Tuning a nanobody against a small helical protein

A tryptophan sits on a helical face of the UPF0147 protein QT00_C0002G0402, among acidic, polar and greasy neighbours, and that face is our nanobody's binding site. Every structure and outcome here comes from a prediction model, and real binding may differ.

Target sequence: MCMQLVNNMEMDEINRLLDEINEDRTVPRNIRNLVQEAKNNLNGKQELPVRINSAISILDEVSNDSNIPIYSRTQIWNIVSMLEVMNERAKV

Starting nanobody: QVQLQESGGGLVQAGGSLRLSCAASGYTYSANAMGWYRQAPGKEREFVAAITFVGRTNYADSVKGRFTISRDNAKNTVYLQMNSLKPEDTAVYYCAAADTIGKYKIYWGQGTQVTVSS

This is the structural model for those sequences.
């Protein structure tokens, strides 16, 4: 399988997961705004590693917020994990 | 289906140590993060620690410096080393993981009791 096709499939899944958090009204607005900022950076015009690292930085900060629901916190850590694996592949 | 099995809980004196394990199976992706949560009687379940597939860790402030999360990706197992235990650490400890395929869902283990006597 082509590495770019694998990255695109995983990026689509990550964007879907971020959208689910953004659409979840049980998640406080300030958290949803940060998740949207992470998504915007992830899908921006910078080089892929820059986009990934920028998104991870924001999501890491979000995961430390005490008001985030448990399921969203767990999913954010899963998204960070997926982004890190994608970033490791890009370093080759 | 993701399945999680915790072990390693028990009764320990304050200042003592325990190591929890959680074996995971049924993942279709290998990039998953795993974590530990805990719930004391009458309290909400709270975050303890998380680790990504590549090893990035995060801890609740209440456990930093005392607890260490680690993982063995070959065994799909996550560990929680708990040192300098306090009575406040008494809780049922739950392993958690998220499913990223299809329906968004958190998978929980059955929990393992940790009791710290003073």
């Amino acid at each position: 399988m082509c590495m770019q096709l694998v990255n695109n499939m995983e990026m689509d899944e990550i964007n879907r997961l971020l959208d689910e958090i953004n659409e979840d009204r049980t998640v406080p607005r300030n958290i949803r705004n940060l998740v949207q900022e992470a998504k915007n950076n992830l899908n921006g015009k910078q080089e892929l590693p820059v986009r990934i690292n920028s998104a991870i930085s924001i999501l890491d900060e979000v995961s430390n917020d005490s008001n985030i629901p448990i399921y969203s916190r767990t999913q954010i850590w899963n998204i960070v994990s997926m982004l890190e694996v994608m970033n490791e592949r890009a370093k080759v | 289906q993701v399945q999680l099995q915790e072990s390693g809980g028990g009764l320990v004196q304050a200042g003592g140590s325990l190591r929890l394990s959680c074996a995971a199976s049924g993942y279709t992706y290998s990039a998953n993060a795993m974590g530990w949560y805990r719930q004391a009687p009458g309290k909400e379940r709270e975050f303890v620690a998380a680790i990504t597939f590549v090893g990035r860790t995060n801890y609740a402030d209440s456990v930093k410096g005392r607890f260490t999360i680690s993982r063995d990706n070959a065994k799909n197992t996550v560990y929680l080393q708990m040192n300098s235990l306090k009575p406040e650490d008494t809780a049922v400890y739950y392993c958690a993981a998220a499913d990223t395929i299809g329906k968004y869902k958190i998978y929980w283990g059955q929990g393992t009791q940790v009791t710290v006597s003073s």

Numbering runs sequentially along each chain, not by an antibody scheme. The tryptophan is the target's Trp77. Each round makes swaps in the parent, the best design so far, and is judged against it. Swapped residues always belong to the nanobody, and the residues they touch belong to the target.

1. Q: Asn58 in CDR2 hydrogen-bonds to the target's Asn64 and rests on Trp77. Tyr104 in CDR3 lies against Tyr71 and Gln75, bonding to the Tyr71 backbone. Are Asn58 to Leu and Tyr104 to Ile expected to enhance or reduce affinity? A: They are expected to reduce it, so the parent stays. Leu58 keeps Trp77 but cannot bond to Asn64, while Ile104 leaves Tyr71 for Leu17 and Glu20. Either loss could be responsible.

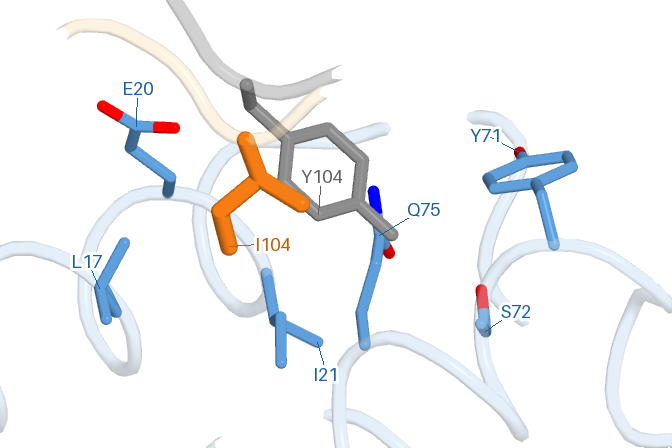
Tyr104 to Ile near the target's Leu17, Glu20, Tyr71 and Gln75, with the old side chain gray, the new one orange and target residues blue. In every panel, a dashed line is a polar contact in that particular model; the text counts only contacts that most of the models share.

2. Q: In CDR3, Thr100 touches the target's Leu17 and Met82 and makes a backbone hydrogen bond with Arg16, which Gly102 only grazes. What verdict would you give Thr100 to Ser with Gly102 to Gln? A: Neutral; predicted binding is flat and the parent stays. Ser100 makes only glancing contacts and Gln102 finds no steady partner, so Thr100's contacts may matter little here.

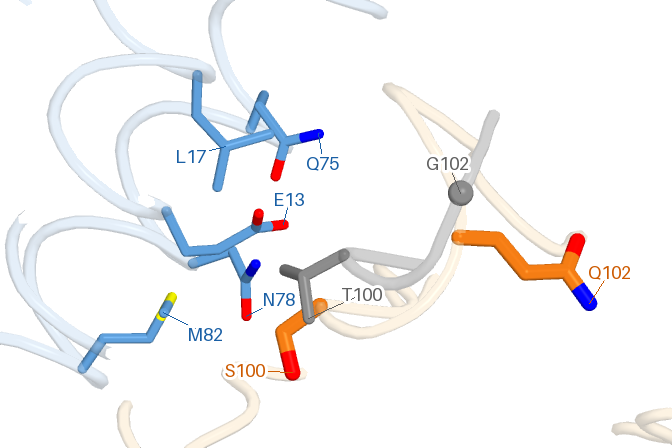
Thr100 to Ser and Gly102 to Gln near the target's Glu13, Leu17, Asn78 and Met82.

3. Q: In CDR2, Thr52 nestles against the target's Trp77, Ser81 and Glu84, hydrogen-bonding to the last. Phe53 covers Val85 and makes a backbone bond to Ser81. Would Thr52 to Ser with Phe53 to Val disrupt binding? A: Yes, severely, in the prediction, and both are dropped. The hydrogen bonds survive, but Ser52 loses Trp77 and Val53 loses Val85. The smaller side chains probably leave too much surface uncovered.

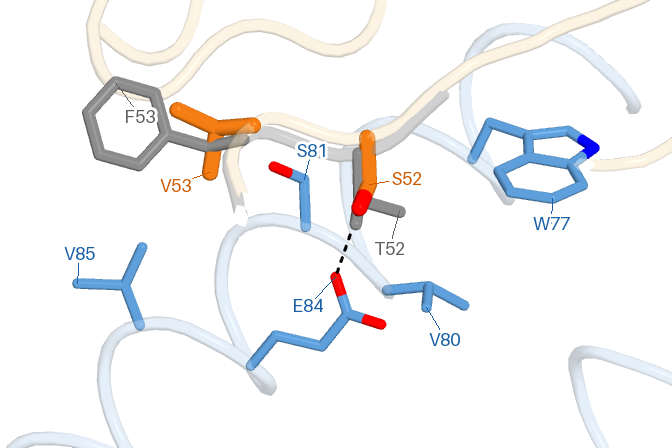
Thr52 to Ser and Phe53 to Val beside the target's Trp77, Ser81, Glu84 and Val85.

4. Q: Next to Phe53 and its contact with the target's Val85, Val54 touches only Glu84. Do Phe53 to Tyr and Val54 to Leu improve or worsen binding? A: They improve predicted binding, and this becomes the parent. Tyr53 keeps the old ring's contacts, while Leu54 reaches along the helix to Val85 and Glu88. That added coverage is a plausible cause, though neither swap is tested alone.

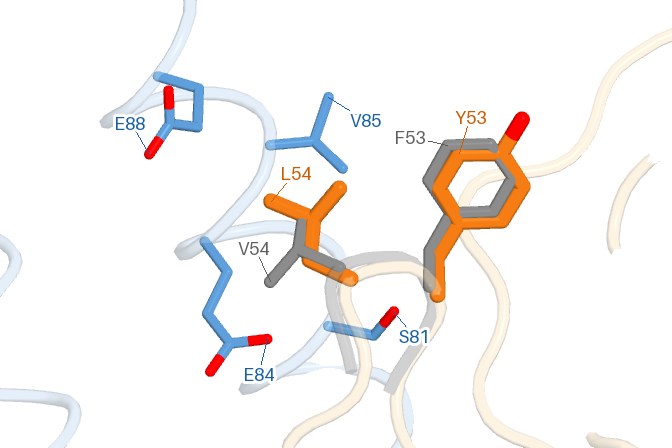
Phe53 to Tyr and Val54 to Leu against the target's Ser81, Glu84, Val85 and Glu88.

5. Q: Leu54 now spans the target's Glu84, Val85 and Glu88, while Arg56 lies on Trp77 and forms a salt bridge with Glu84. Would I regret ordering Leu54 to Met with Arg56 to Asp? A: Probably; modelled binding gets worse, so the parent stays. Met54 touches the same residues as leucine, but Asp56 gives up Trp77 and puts a negative charge near Glu84. Repulsion in place of attraction is the likelier problem.

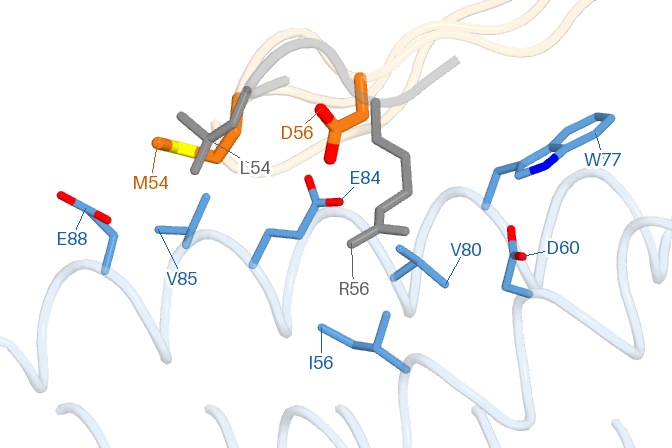
Leu54 to Met and Arg56 to Asp near the target's Asp60, Trp77, Glu84 and Glu88.

6. Q: In this parent, Thr100 only brushes the target's Leu17, Asn78 and Met82, and Tyr104 meets Glu20, Tyr71 and Gln75. Judge Thr100 to Ser with Tyr104 to Phe: does binding drop? A: No, it is predicted to climb, and both carry forward. Ser100 touches Leu17 and makes a backbone bond with Arg16. Phe104 settles among Tyr71, Thr74, Gln75 and Asn78, with backbone bonds to Glu20 and Tyr71, and the nanobody's Arg56 gains a salt bridge to Asp60. Shedding the hydroxyl may let the ring sit more snugly.

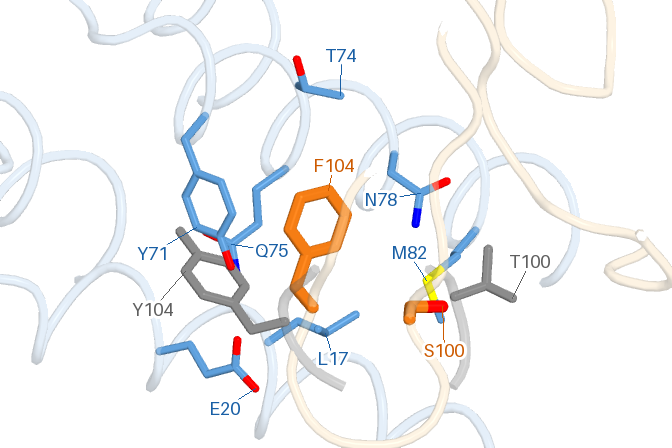
Tyr104 to Phe and Thr100 to Ser among the target's Leu17, Tyr71, Thr74, Gln75 and Asn78.

7. Q: Asn32 in CDR1 skims the target's Asn78 and Ser81, and Ala50 in CDR2 sits against Trp77. Should Asn32 to Phe with Ala50 to Lys enhance or reduce affinity? A: A reduction is expected, and the parent stands. Phe32 adds little contact. Lys50 forms a salt bridge with Asp60, but the nanobody's Thr52 loses Trp77, suggesting that the long side chain crowds this spot.

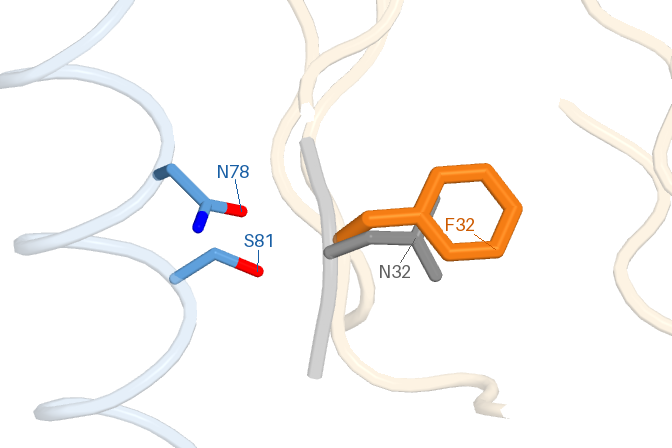
Asn32 to Phe beside the target's Asn78 and Ser81.

8. Q: Thr52 still holds the target's Trp77, Ser81 and Glu84, and Tyr53 covers Val85. What is your verdict on Thr52 to Asp with Tyr53 to Ser? A: Very unfavourable; predicted binding falls sharply and the pair is discarded. The model cannot place this variant reliably, so its contacts are unknown. An acid beside Glu84 and the loss of the ring over Val85 are both reasonable suspects.

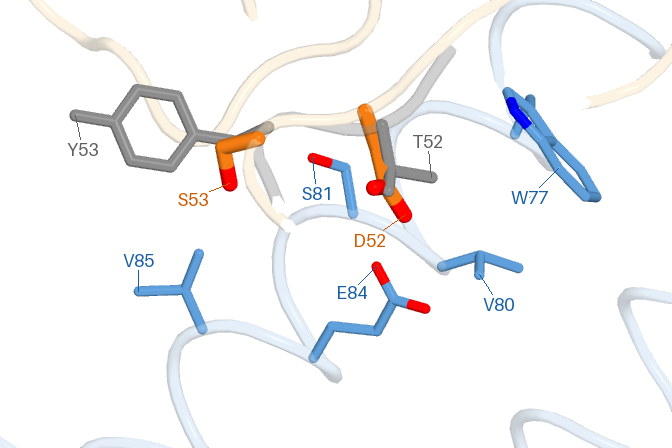
Thr52 to Asp and Tyr53 to Ser, laid onto the parent's pose near the target's Trp77, Ser81, Glu84 and Val85.

9. Q: Thr52 hydrogen-bonds to the target's Glu84, while Arg56 bridges Asp60 and Glu84 across Trp77. Would Thr52 to Leu with Arg56 to His disrupt binding? A: Yes, modelled binding weakens, and the parent stays. Leu52 touches Trp77, Val80 and Ser81 but has no hydroxyl for Glu84. His56 bonds to Glu84 without making salt bridges or touching Trp77. Greasy contact apparently cannot replace this polar network.

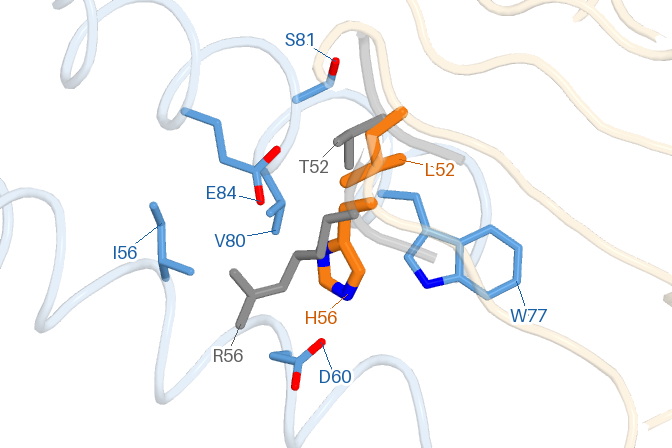
Thr52 to Leu and Arg56 to His around the target's Asp60, Trp77, Val80 and Glu84.

10. Q: Ala31 in CDR1 touches the target's Met82 and Val85 and makes a backbone bond to Ser81. Asn58 meets Asn64 and Trp77. Can you tell whether Ala31 to Asn with Asn58 to Lys improves or worsens binding? A: It improves predicted binding, giving a new parent. Asn31 repeats alanine's contacts. Lys58 keeps Asn64 and Trp77, adds a salt bridge to Asp60, and bonds to Ser63 and the Asp60 backbone. A long, positive side chain suits that acidic patch, making it the likelier contributor.

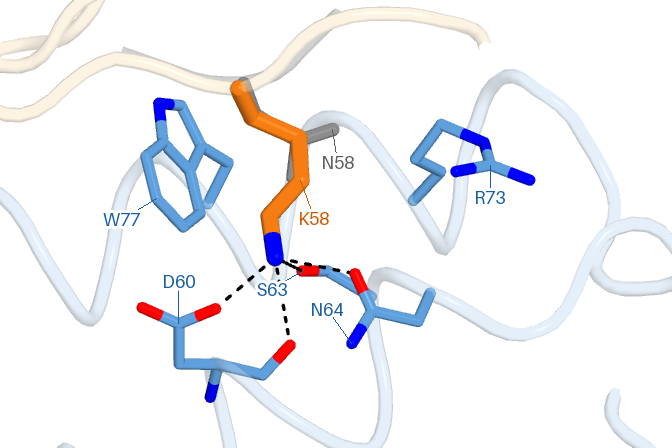
Asn58 to Lys among the target's Asp60, Ser63, Asn64 and Trp77.

11. Q: Arg56 pairs with the target's Asp60 and Glu84, and Phe104 nests among Leu17, Tyr71, Thr74, Gln75 and Asn78. Is Arg56 to Leu with Phe104 to Leu an order I'd regret? A: Very likely; computed binding is far worse, and neither is kept. Leu56 still touches Trp77 and Glu84 but forms no salt bridges, and Leu104 retains only Leu17 and Gln75. Leucine seems to supply neither the charge nor the broad ring these sites favour.

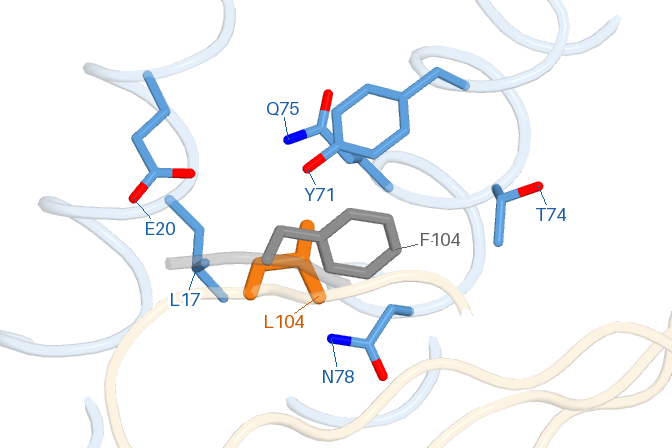
Phe104 to Leu near the target's Leu17, Tyr71, Thr74, Gln75 and Asn78.

12. Q: Gly102 now makes a backbone bond with the target's Arg16, and Ile106 leans on Tyr71 and Thr74. Does binding drop with Gly102 to Val and Ile106 to Ala? A: Yes, steeply in the model, so the parent stays. Val102 has no lasting contact, and Ala106 loses Thr74. Since Gln102 is tolerated in round 2, the trimmed isoleucine may matter more, though that round has a different parent.

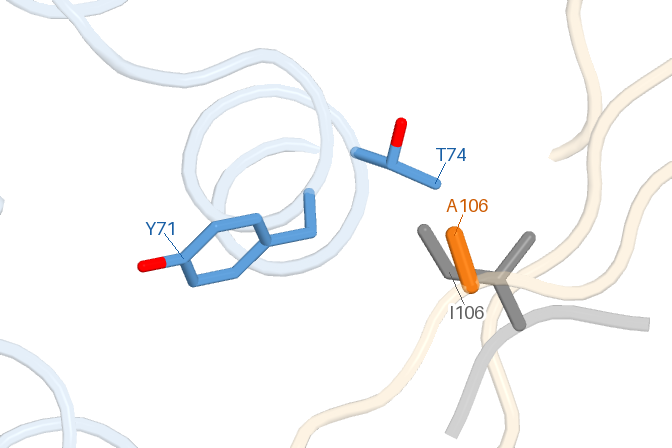
Ile106 to Ala beside the target's Tyr71 and Thr74.

13. Q: In CDR3, Ile101 only grazes the target's Glu13, and Lys105 only grazes Tyr71. Are Ile101 to Tyr and Lys105 to Arg expected to enhance or reduce affinity? A: They are expected to do neither, and the parent is retained. The new side chains make equally faint contact, probably because both positions lie at the fringe of the interface.

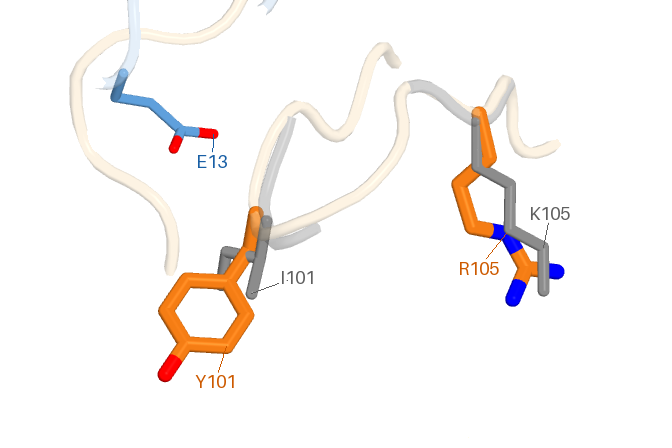
Ile101 to Tyr and Lys105 to Arg, with the target's Glu13.

14. Q: Lys103 brushes the target's Arg16 and Glu20, while Phe104 lies between Leu17 and the stretch from Tyr71 to Asn78. What verdict do Lys103 to Gly and Phe104 to Arg earn? A: Unfavourable; predicted binding goes down and the parent stays. Gly103 hardly touches the target. Arg104 forms a salt bridge with Glu20 and keeps Tyr71, but loses Leu17, Thr74, Gln75 and Asn78. The charge pair seems a poor trade for the ring's packing.

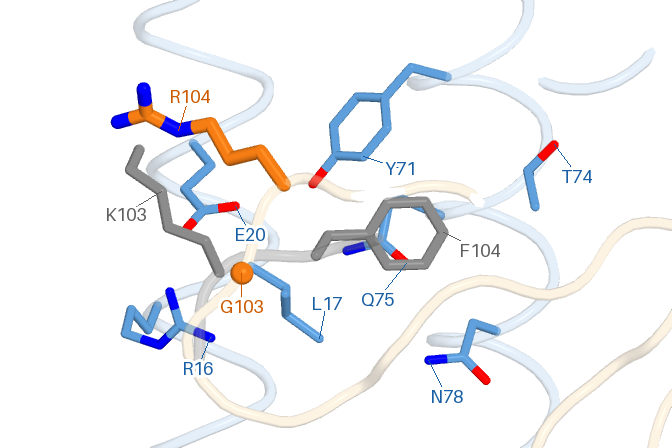
Phe104 to Arg and Lys103 to Gly near the target's Arg16, Leu17, Glu20 and Tyr71.

15. Q: Asn32 now rests on the target's Asn78, and Thr52 keeps its hold on Trp77, Ser81 and Glu84. Would Asn32 to Leu with Thr52 to Val disrupt binding? A: Yes, predicted binding suffers badly, and both are dropped. Leu32 barely reaches Asn78. Val52 has threonine's shape and keeps Trp77 and Ser81, but loses Glu84, and the nanobody's Arg56 lets go of Asp60. The missing hydroxyl may be central, although Leu32 could share the blame.

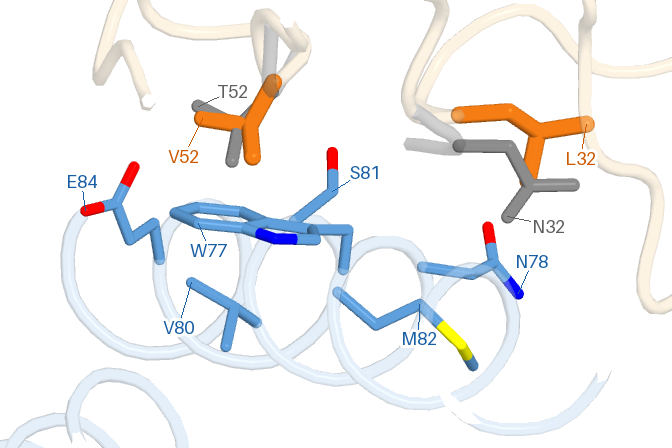
Thr52 to Val and Asn32 to Leu around the target's Trp77, Asn78, Ser81 and Glu84.

16. Q: Asn31 touches the target's Met82 and Val85 and makes a backbone bond to Ser81, while Ile51 in CDR2 just skims Trp77. Do Asn31 to Asp and Ile51 to Thr improve or worsen binding? A: Neither; the prediction looks neutral and the parent stays. Both keep the same contacts. A backbone bond needs no particular side chain, which may explain the tolerance at position 31.

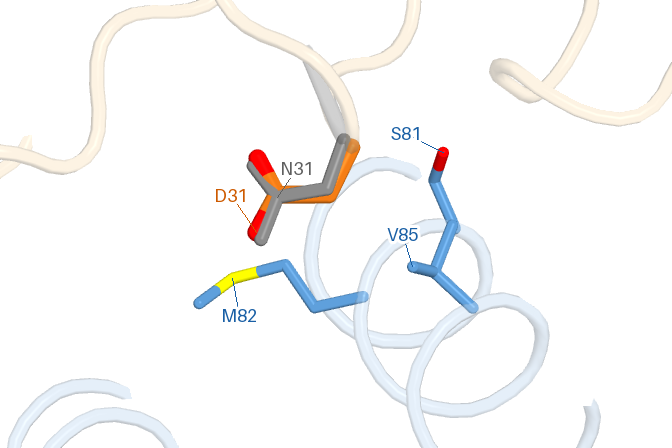
Asn31 to Asp beside the target's Ser81, Met82 and Val85.

17. Q: Asn31 lies by the target's Ser81, Met82 and Val85, and Thr52 sits between Trp77 and Glu84. Would I regret ordering Asn31 to Thr with Thr52 to Arg? A: Very likely; modelled binding is much worse, so the parent stays. Thr31 loses Met82. Arg52 bridges Asp60 and Glu84, but the nanobody's Arg56 loses Asp60, and its Ala33 and Phe47 lose packing on the target's Asn78 and Arg73. The bulky newcomer appears to compete with its neighbours and unsettle them.

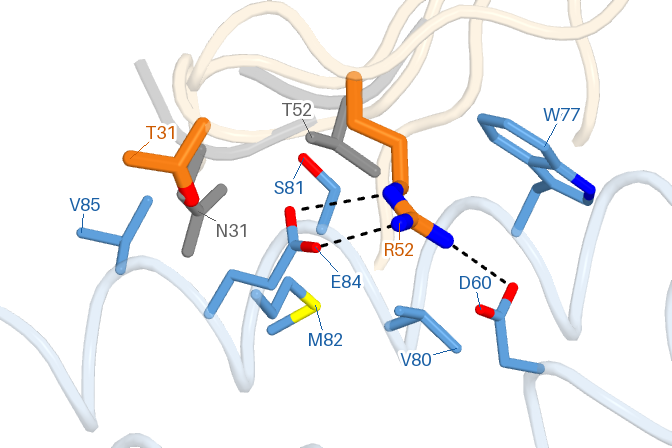
Thr52 to Arg and Asn31 to Thr near the target's Asp60, Trp77, Met82 and Glu84.

The best design is the one from round 10, with a confidently modelled interface and predicted binding far better than the start's. It carries Ala31 to Asn, Phe53 to Tyr, Val54 to Leu, Asn58 to Lys, Thr100 to Ser and Tyr104 to Phe.

Final nanobody: QVQLQESGGGLVQAGGSLRLSCAASGYTYSNNAMGWYRQAPGKEREFVAAITYLGRTKYADSVKGRFTISRDNAKNTVYLQMNSLKPEDTAVYYCAAADSIGKFKIYWGQGTQVTVSS

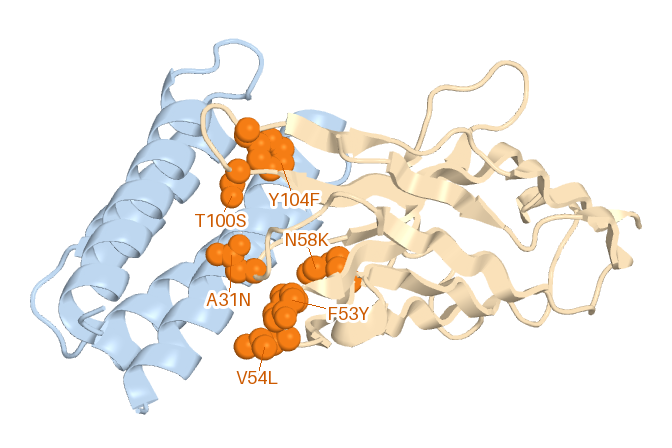
The final complex, with the target pale blue, the nanobody pale orange and side chains that differ from the start as orange spheres.

So what does this target want? Every swap comes in a pair, so preferences at single positions are inferences. Around the target's Trp77, the predictions favour a small residue at nanobody position 50, threonine at 52 for both packing and a hydrogen bond to Glu84, and long positive side chains at 56 and 58 to meet Asp60 and Glu84. Toward the target's Val85, they favour a ring at 53 and leucine at 54. In CDR3, they favour phenylalanine at 104 and isoleucine at 106 against the target's Tyr71 and Thr74. Nanobody positions 31, 51, 101 and 105 look more forgiving.

The predictions argue against acids facing the target's Glu84, shrinking the side chains that cover its helices, and adding salt bridges that displace existing contacts.